User: The target is a DUF4440 domain-containing protein from Actinomycetes.

Target sequence: MSAVRVADAATRAAVLATEDARRAALVAHDLDALDALFDDTLVHVHAPGLIHTKALLMEHVATRHAYLAVTRDDLVVRTIGDDVAVVTGRIVNRLRTAEGGERTLGGVATQVLVRGDDGRWRFVSFQMTPDGKQEWGALPSQLAAGPDDQKDSAR

Starting minibinder: MSPVERRHAALSPAERRRTFRRLLRQLEGVLDEYRHAIRYSGDPRLAERIADSYRDLREQMKILIGLGSISPITAADGYVLFDNFERKWTNYV

Model: All structures and binding outcomes discussed here are computed predictions, not measurements.

User: What does R to Y at position 45 of the binder do?

Model: R45, in helix 3, forms a salt bridge with target E59. The substitution is predicted to be strongly deleterious, and the mutant cannot be placed reliably on the target. Tyrosine has no positive charge to pair with E59, which may be the cause.

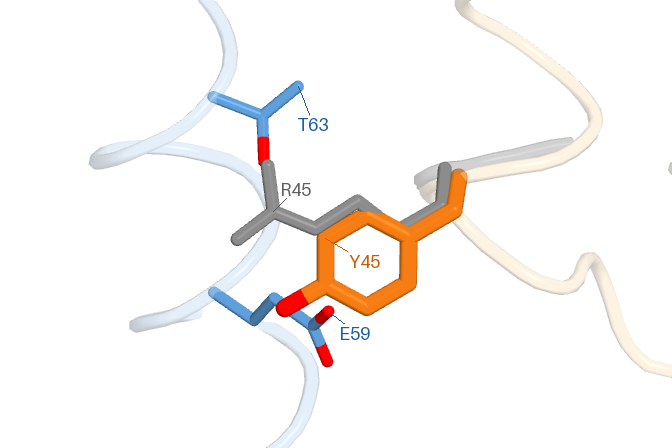
R to Y at position 45, overlaid on the starting pose, with the old side chain gray, the new one orange and target E59 and T63 blue. Here and below, any dashes link polar atoms that lie close in one sampled model; the text counts only contacts that most of the models share.

User: And W to D at position 89?

Model: W89, in helix 4, lies against target R64, T97 and A98, with a backbone hydrogen bond to R64. The predicted loss is large, so the starting design remains the template, the best design so far. No dependable binding arrangement emerges. A short, charged aspartate probably cannot cover the surface that the ring does.

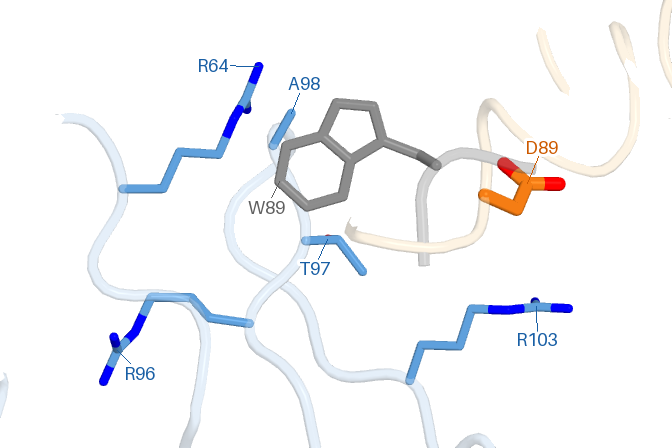
W to D at position 89, with target R64, R96, T97, A98 and R103.

User: What about N to L at position 91?

Model: N91, in the binder's tail loop, touches target A47 and P48 and shares a backbone hydrogen bond with A47. This mutant is a far better predicted binder and becomes the template. Leucine gives up the hydrogen bond but keeps both neighbors and also reaches target L105, P130 and Q134, while binder E86 gains contact with target R103. This largely nonpolar patch seems to suit a hydrocarbon side chain better than an amide.

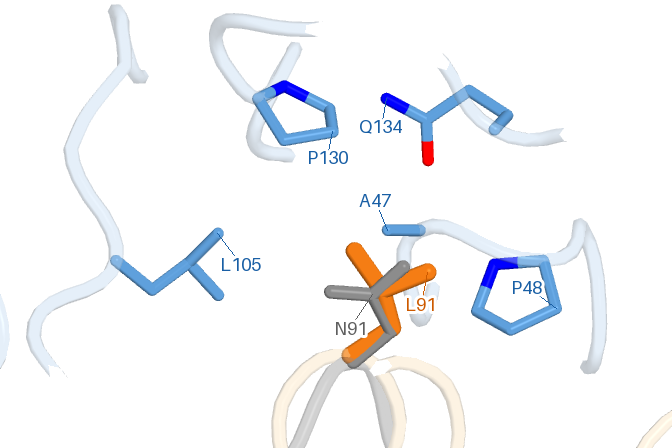
N to L at position 91, with target A47, P48, L105, P130 and Q134.

User: Suppose S to D at position 41 comes with K to A at position 88?

Model: S41, in helix 2, has no lasting target contact, and K88, in helix 4, only grazes target Q134 and W136. The pair is computed to be favorable, and both enter the template. D41 now brushes target L50, and A88 brushes W136. Binder Y34 gains a hydrogen bond and E48 a salt bridge, both to target R64, and binder R87 no longer sits near the like charge of target R103. These indirect changes may help, but neither substitution can be credited alone.

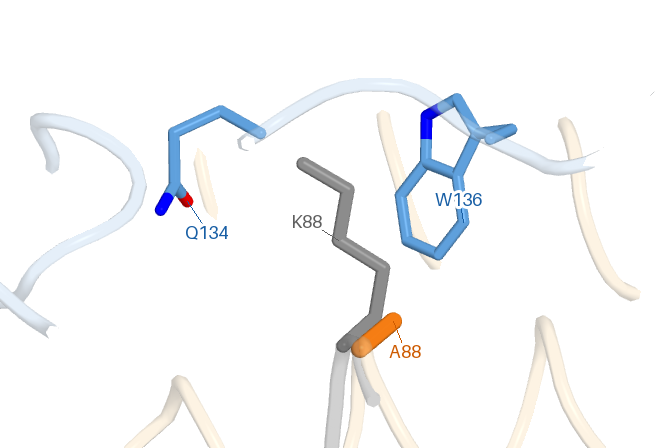
K to A at position 88, with target Q134 and W136.

User: How does F to L at position 85 fare?

Model: F85, in helix 4, rests on target A98. The mutant is a poorer predicted binder, so F85 stays. Leucine makes no consistent contact, presumably because it lacks the ring's reach.

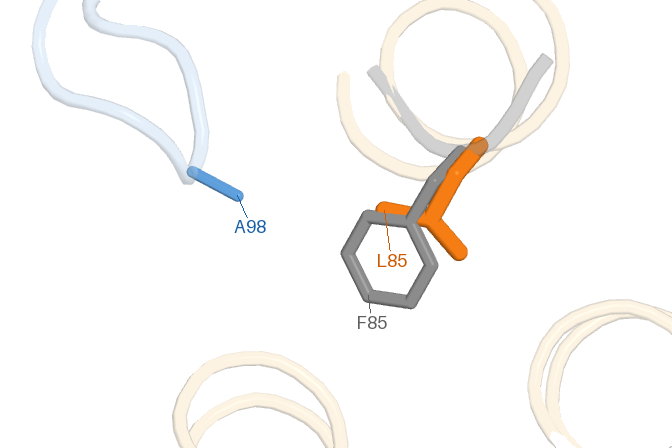
F to L at position 85, with target A98.

User: And D to V at position 41?

Model: D41 makes only glancing contact with target L50. The substitution is predicted to be neutral, and the template keeps D41. Valine touches L50 just as lightly, so the charge seems dispensable. The bonds from binder Y34 and E48 to target R64 disappear, suggesting that they contribute little.

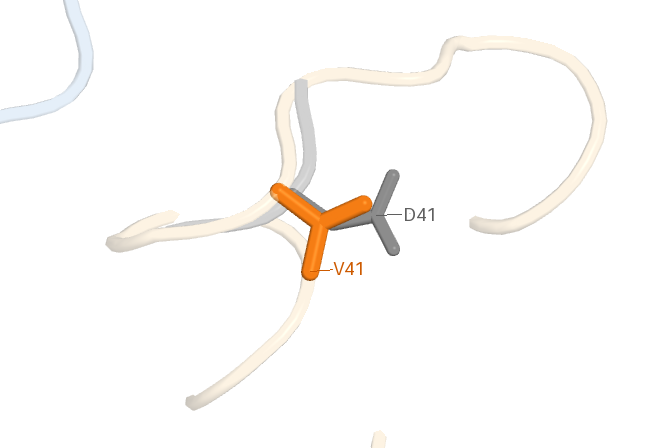
D to V at position 41, with no target residue near enough to show.

User: What happens with W to Y at position 89?

Model: In this template, W89 keeps its contacts with target R64, T97 and A98 and also hydrogen bonds to the backbone of target R96. The result is a predicted gain, and Y89 is carried forward. Tyrosine retains the packing and the backbone bond to R64, trading the R96 bond for a side-chain hydrogen bond to R64, while binder Y34 loses its own bond to R64. The phenol may fit well because it combines a broad ring with a suitably placed hydroxyl.

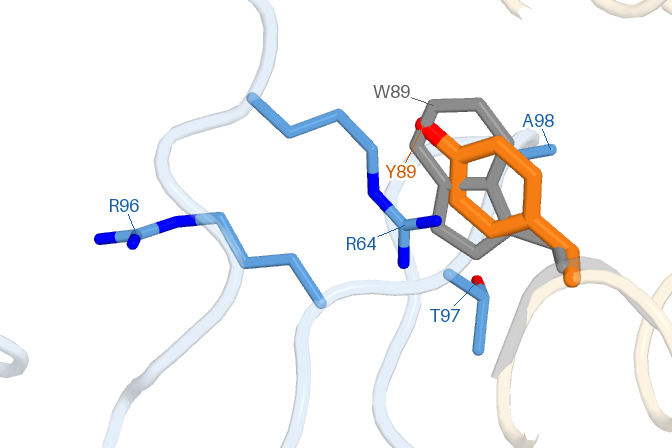
W to Y at position 89, with target R64, R96, T97 and A98.

User: And Y to H at position 89?

Model: Y89 covers target R64, T97 and A98 and bonds to R64 through both backbone and side chain. Histidine is computed to be unfavorable, so tyrosine stays. H89 makes the same contacts, which leaves the loss unexplained, though its smaller, more polar ring may pack less well. Elsewhere, binder V93 gains a backbone bond to target H60, and binder I73 leaves target P140.

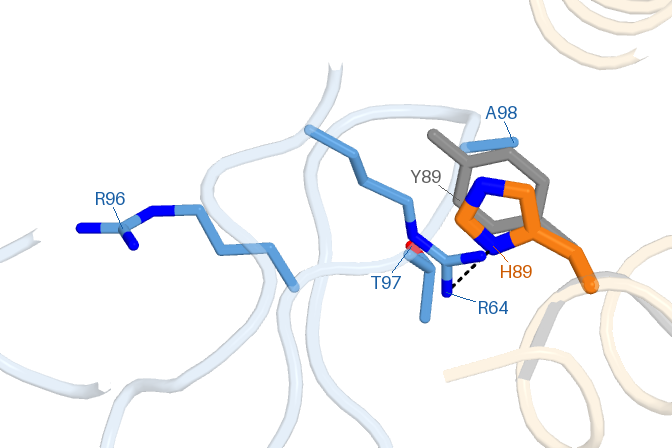
Y to H at position 89, with target R64, R96, T97 and A98.

User: What about Y to F at position 92?

Model: Y92, in the tail loop, nestles among target H46, L50, H52 and H60, with backbone hydrogen bonds to H60 and R64. Predicted binding is essentially unchanged, and Y92 remains. Phenylalanine preserves all these contacts, so the ring and backbone appear to matter more than the hydroxyl.

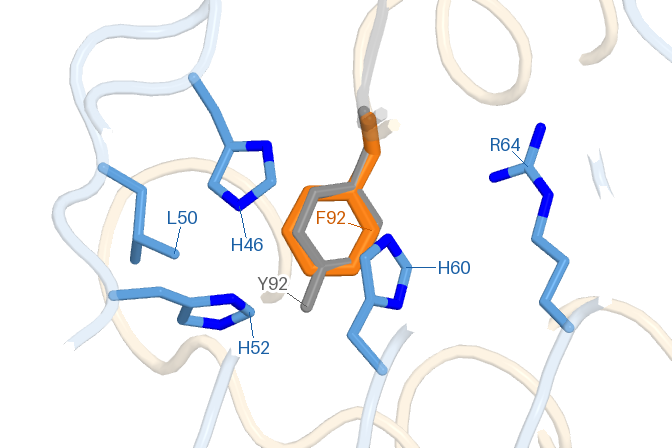
Y to F at position 92, with target H46, L50, H52, H60 and R64.

User: What does S to P at position 71 do?

Model: S71 sits in a loop and makes no persistent contact with the target. The mutant is computed to be neutral and is not adopted. Proline makes none either, and the loop apparently accommodates its rigidity, although binder R87 loses contact with target W136.

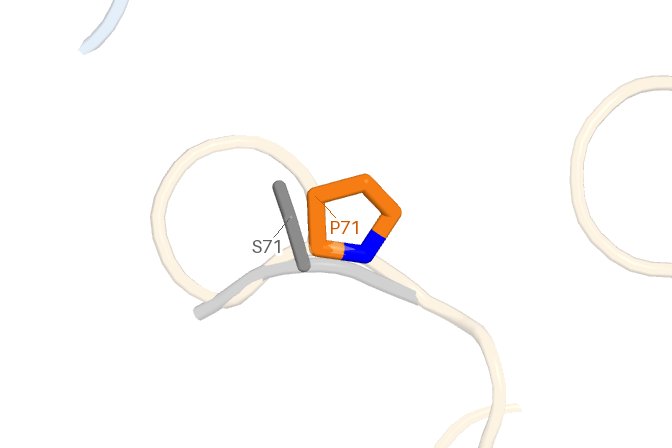
S to P at position 71, with no target residue close enough to draw.

User: How about Y to V at position 89?

Model: The Y89 ring spans target R64, T97 and A98, with its hydroxyl bonded to R64. Valine brings a predicted loss, leaving the template as it is. Only the backbone bond to R64 and the contact with A98 survive. Binder R58, I73 and F85 also lose their links to target E99, P140 and A98, respectively. Valine is probably too short to fill this site.

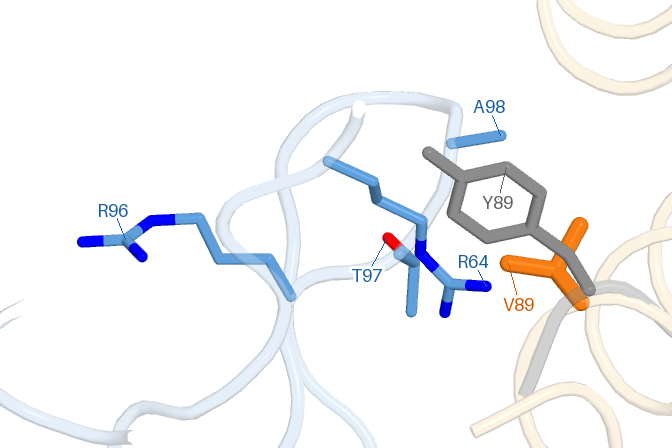
Y to V at position 89, with target R64, R96, T97 and A98.

User: And R to P at position 39?

Model: R39, in helix 2, just skims target P48 and L50. The mutant is a far poorer predicted binder and is set aside. Proline still skims L50, but binder I38 comes off P48, and binder T90 shifts from target L105 to L95 and R103. Since proline lacks the backbone NH that a helix uses for hydrogen bonding, distortion of helix 2 is the likely cause.

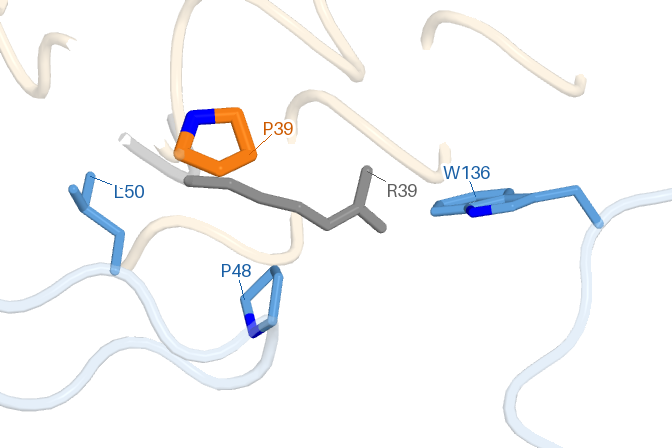
R to P at position 39, with target P48, L50 and W136.

User: What about R to H at position 55 together with L to D at position 91?

Model: R55, in helix 3, lies against target A98 and bonds to its backbone, while L91 contacts target A47, P48, L105, P130 and Q134. The combination is predicted to be deleterious, and neither substitution is kept. H55 instead touches and hydrogen bonds to target E99, and D91 retains only P48. Binder F85, E86 and T90 each lose a contact too. Placing a charge in the nonpolar patch is a plausible cost, but the two effects cannot be separated.

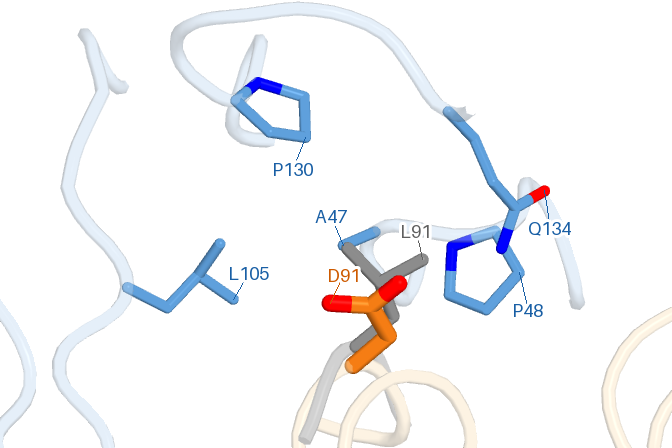
L to D at position 91, with target A47, P48, L105, P130 and Q134.

User: How does D to Q at position 83 fare?

Model: D83, in helix 4, forms a salt bridge with target R103. The substitution is computed to be unfavorable, so D83 stays. Glutamine finds no steady partner, and although binder V93 gains a backbone bond to target H60, the lost charge pair probably matters more.

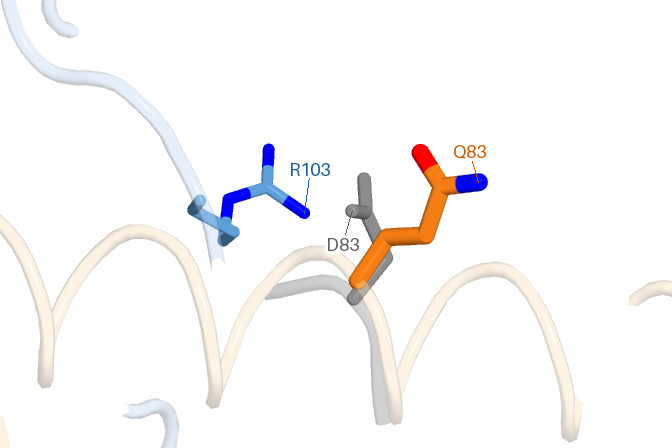
D to Q at position 83, with target R103.

User: And R to V at position 35?

Model: R35, in helix 2, leans on target W136. There is no clear predicted gain or loss, and R35 is retained. Valine also meets W136, suggesting that this contact needs no charge. Meanwhile, binder L81 replaces I73 and A76 against target P140.

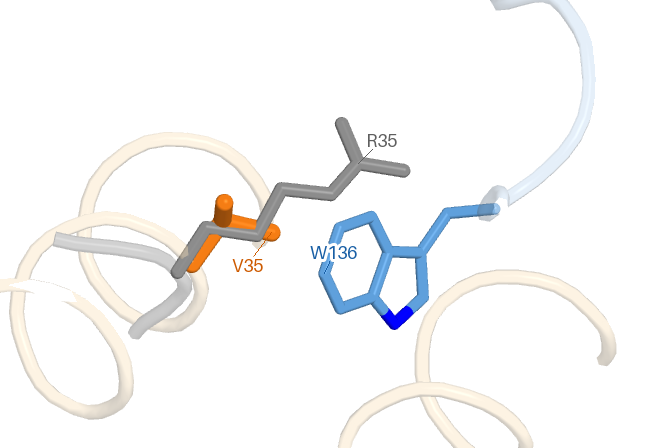
R to V at position 35, with target W136.

User: What happens with R to L at position 25?

Model: R25, also in helix 2, has no regular partner on the target. The substitution is predicted to be neutral, and the template stands. Leucine finds no partner either, as expected for a position outside the interface.

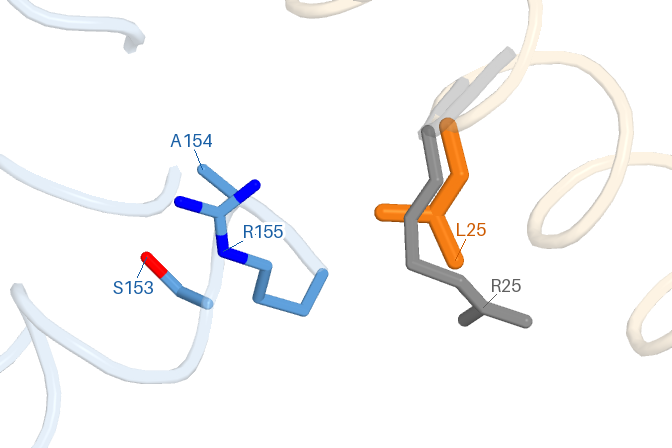
R to L at position 25, with target S153, A154 and R155.

User: And R to K at position 45?

Model: R45 lies along target E59 and forms a salt bridge with it. The mutant is a comparable predicted binder, so R45 stays. Lysine preserves the salt bridge, and binder E48 gains contact with target T63. Set beside the large predicted loss with tyrosine, this points to positive charge as the important feature.

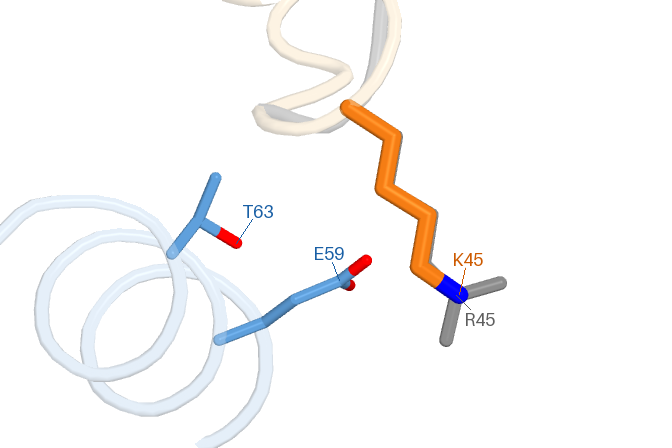
R to K at position 45, with target E59 and T63.

User: Which design ranks best overall?

Model: It is the template carrying S to D at position 41, K to A at position 88, W to Y at position 89 and N to L at position 91, a far better predicted binder than the start.

Its sequence: MSPVERRHAALSPAERRRTFRRLLRQLEGVLDEYRHAIRYDGDPRLAERIADSYRDLREQMKILIGLGSISPITAADGYVLFDNFERAYTLYV

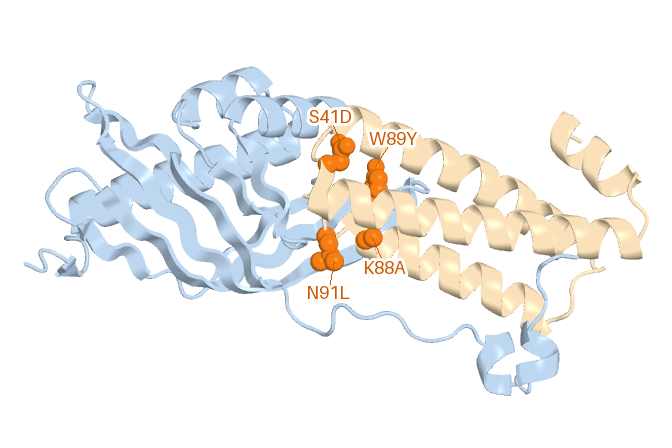
The whole final complex, with the target pale blue, the binder pale orange and side chains that differ from the start as orange spheres.

User: What does this target want from a binder?

Model: The predictions favor an interface carried by helix 4 and the tail loop. Position 91 does best with a nonpolar side chain, leucine, against target A47, P48, L105 and P130. Position 89 favors a large aromatic ring across target R64, T97 and A98, with tyrosine the best of those tried. Phenylalanine suits position 85, beside target A98, and either tyrosine or phenylalanine serves at 92, among the target's histidines. Two charge pairs are also favored: aspartate at 83 for target R103, and arginine or lysine at 45, in helix 3, for target E59.

Binder positions 25, 35, 41 and 71 tolerate the substitutions tried. The predictions argue against removing either charge pair, shrinking the side chains of F85 or Y89, leaving a polar residue at 91, or putting proline into helix 2 at position 39.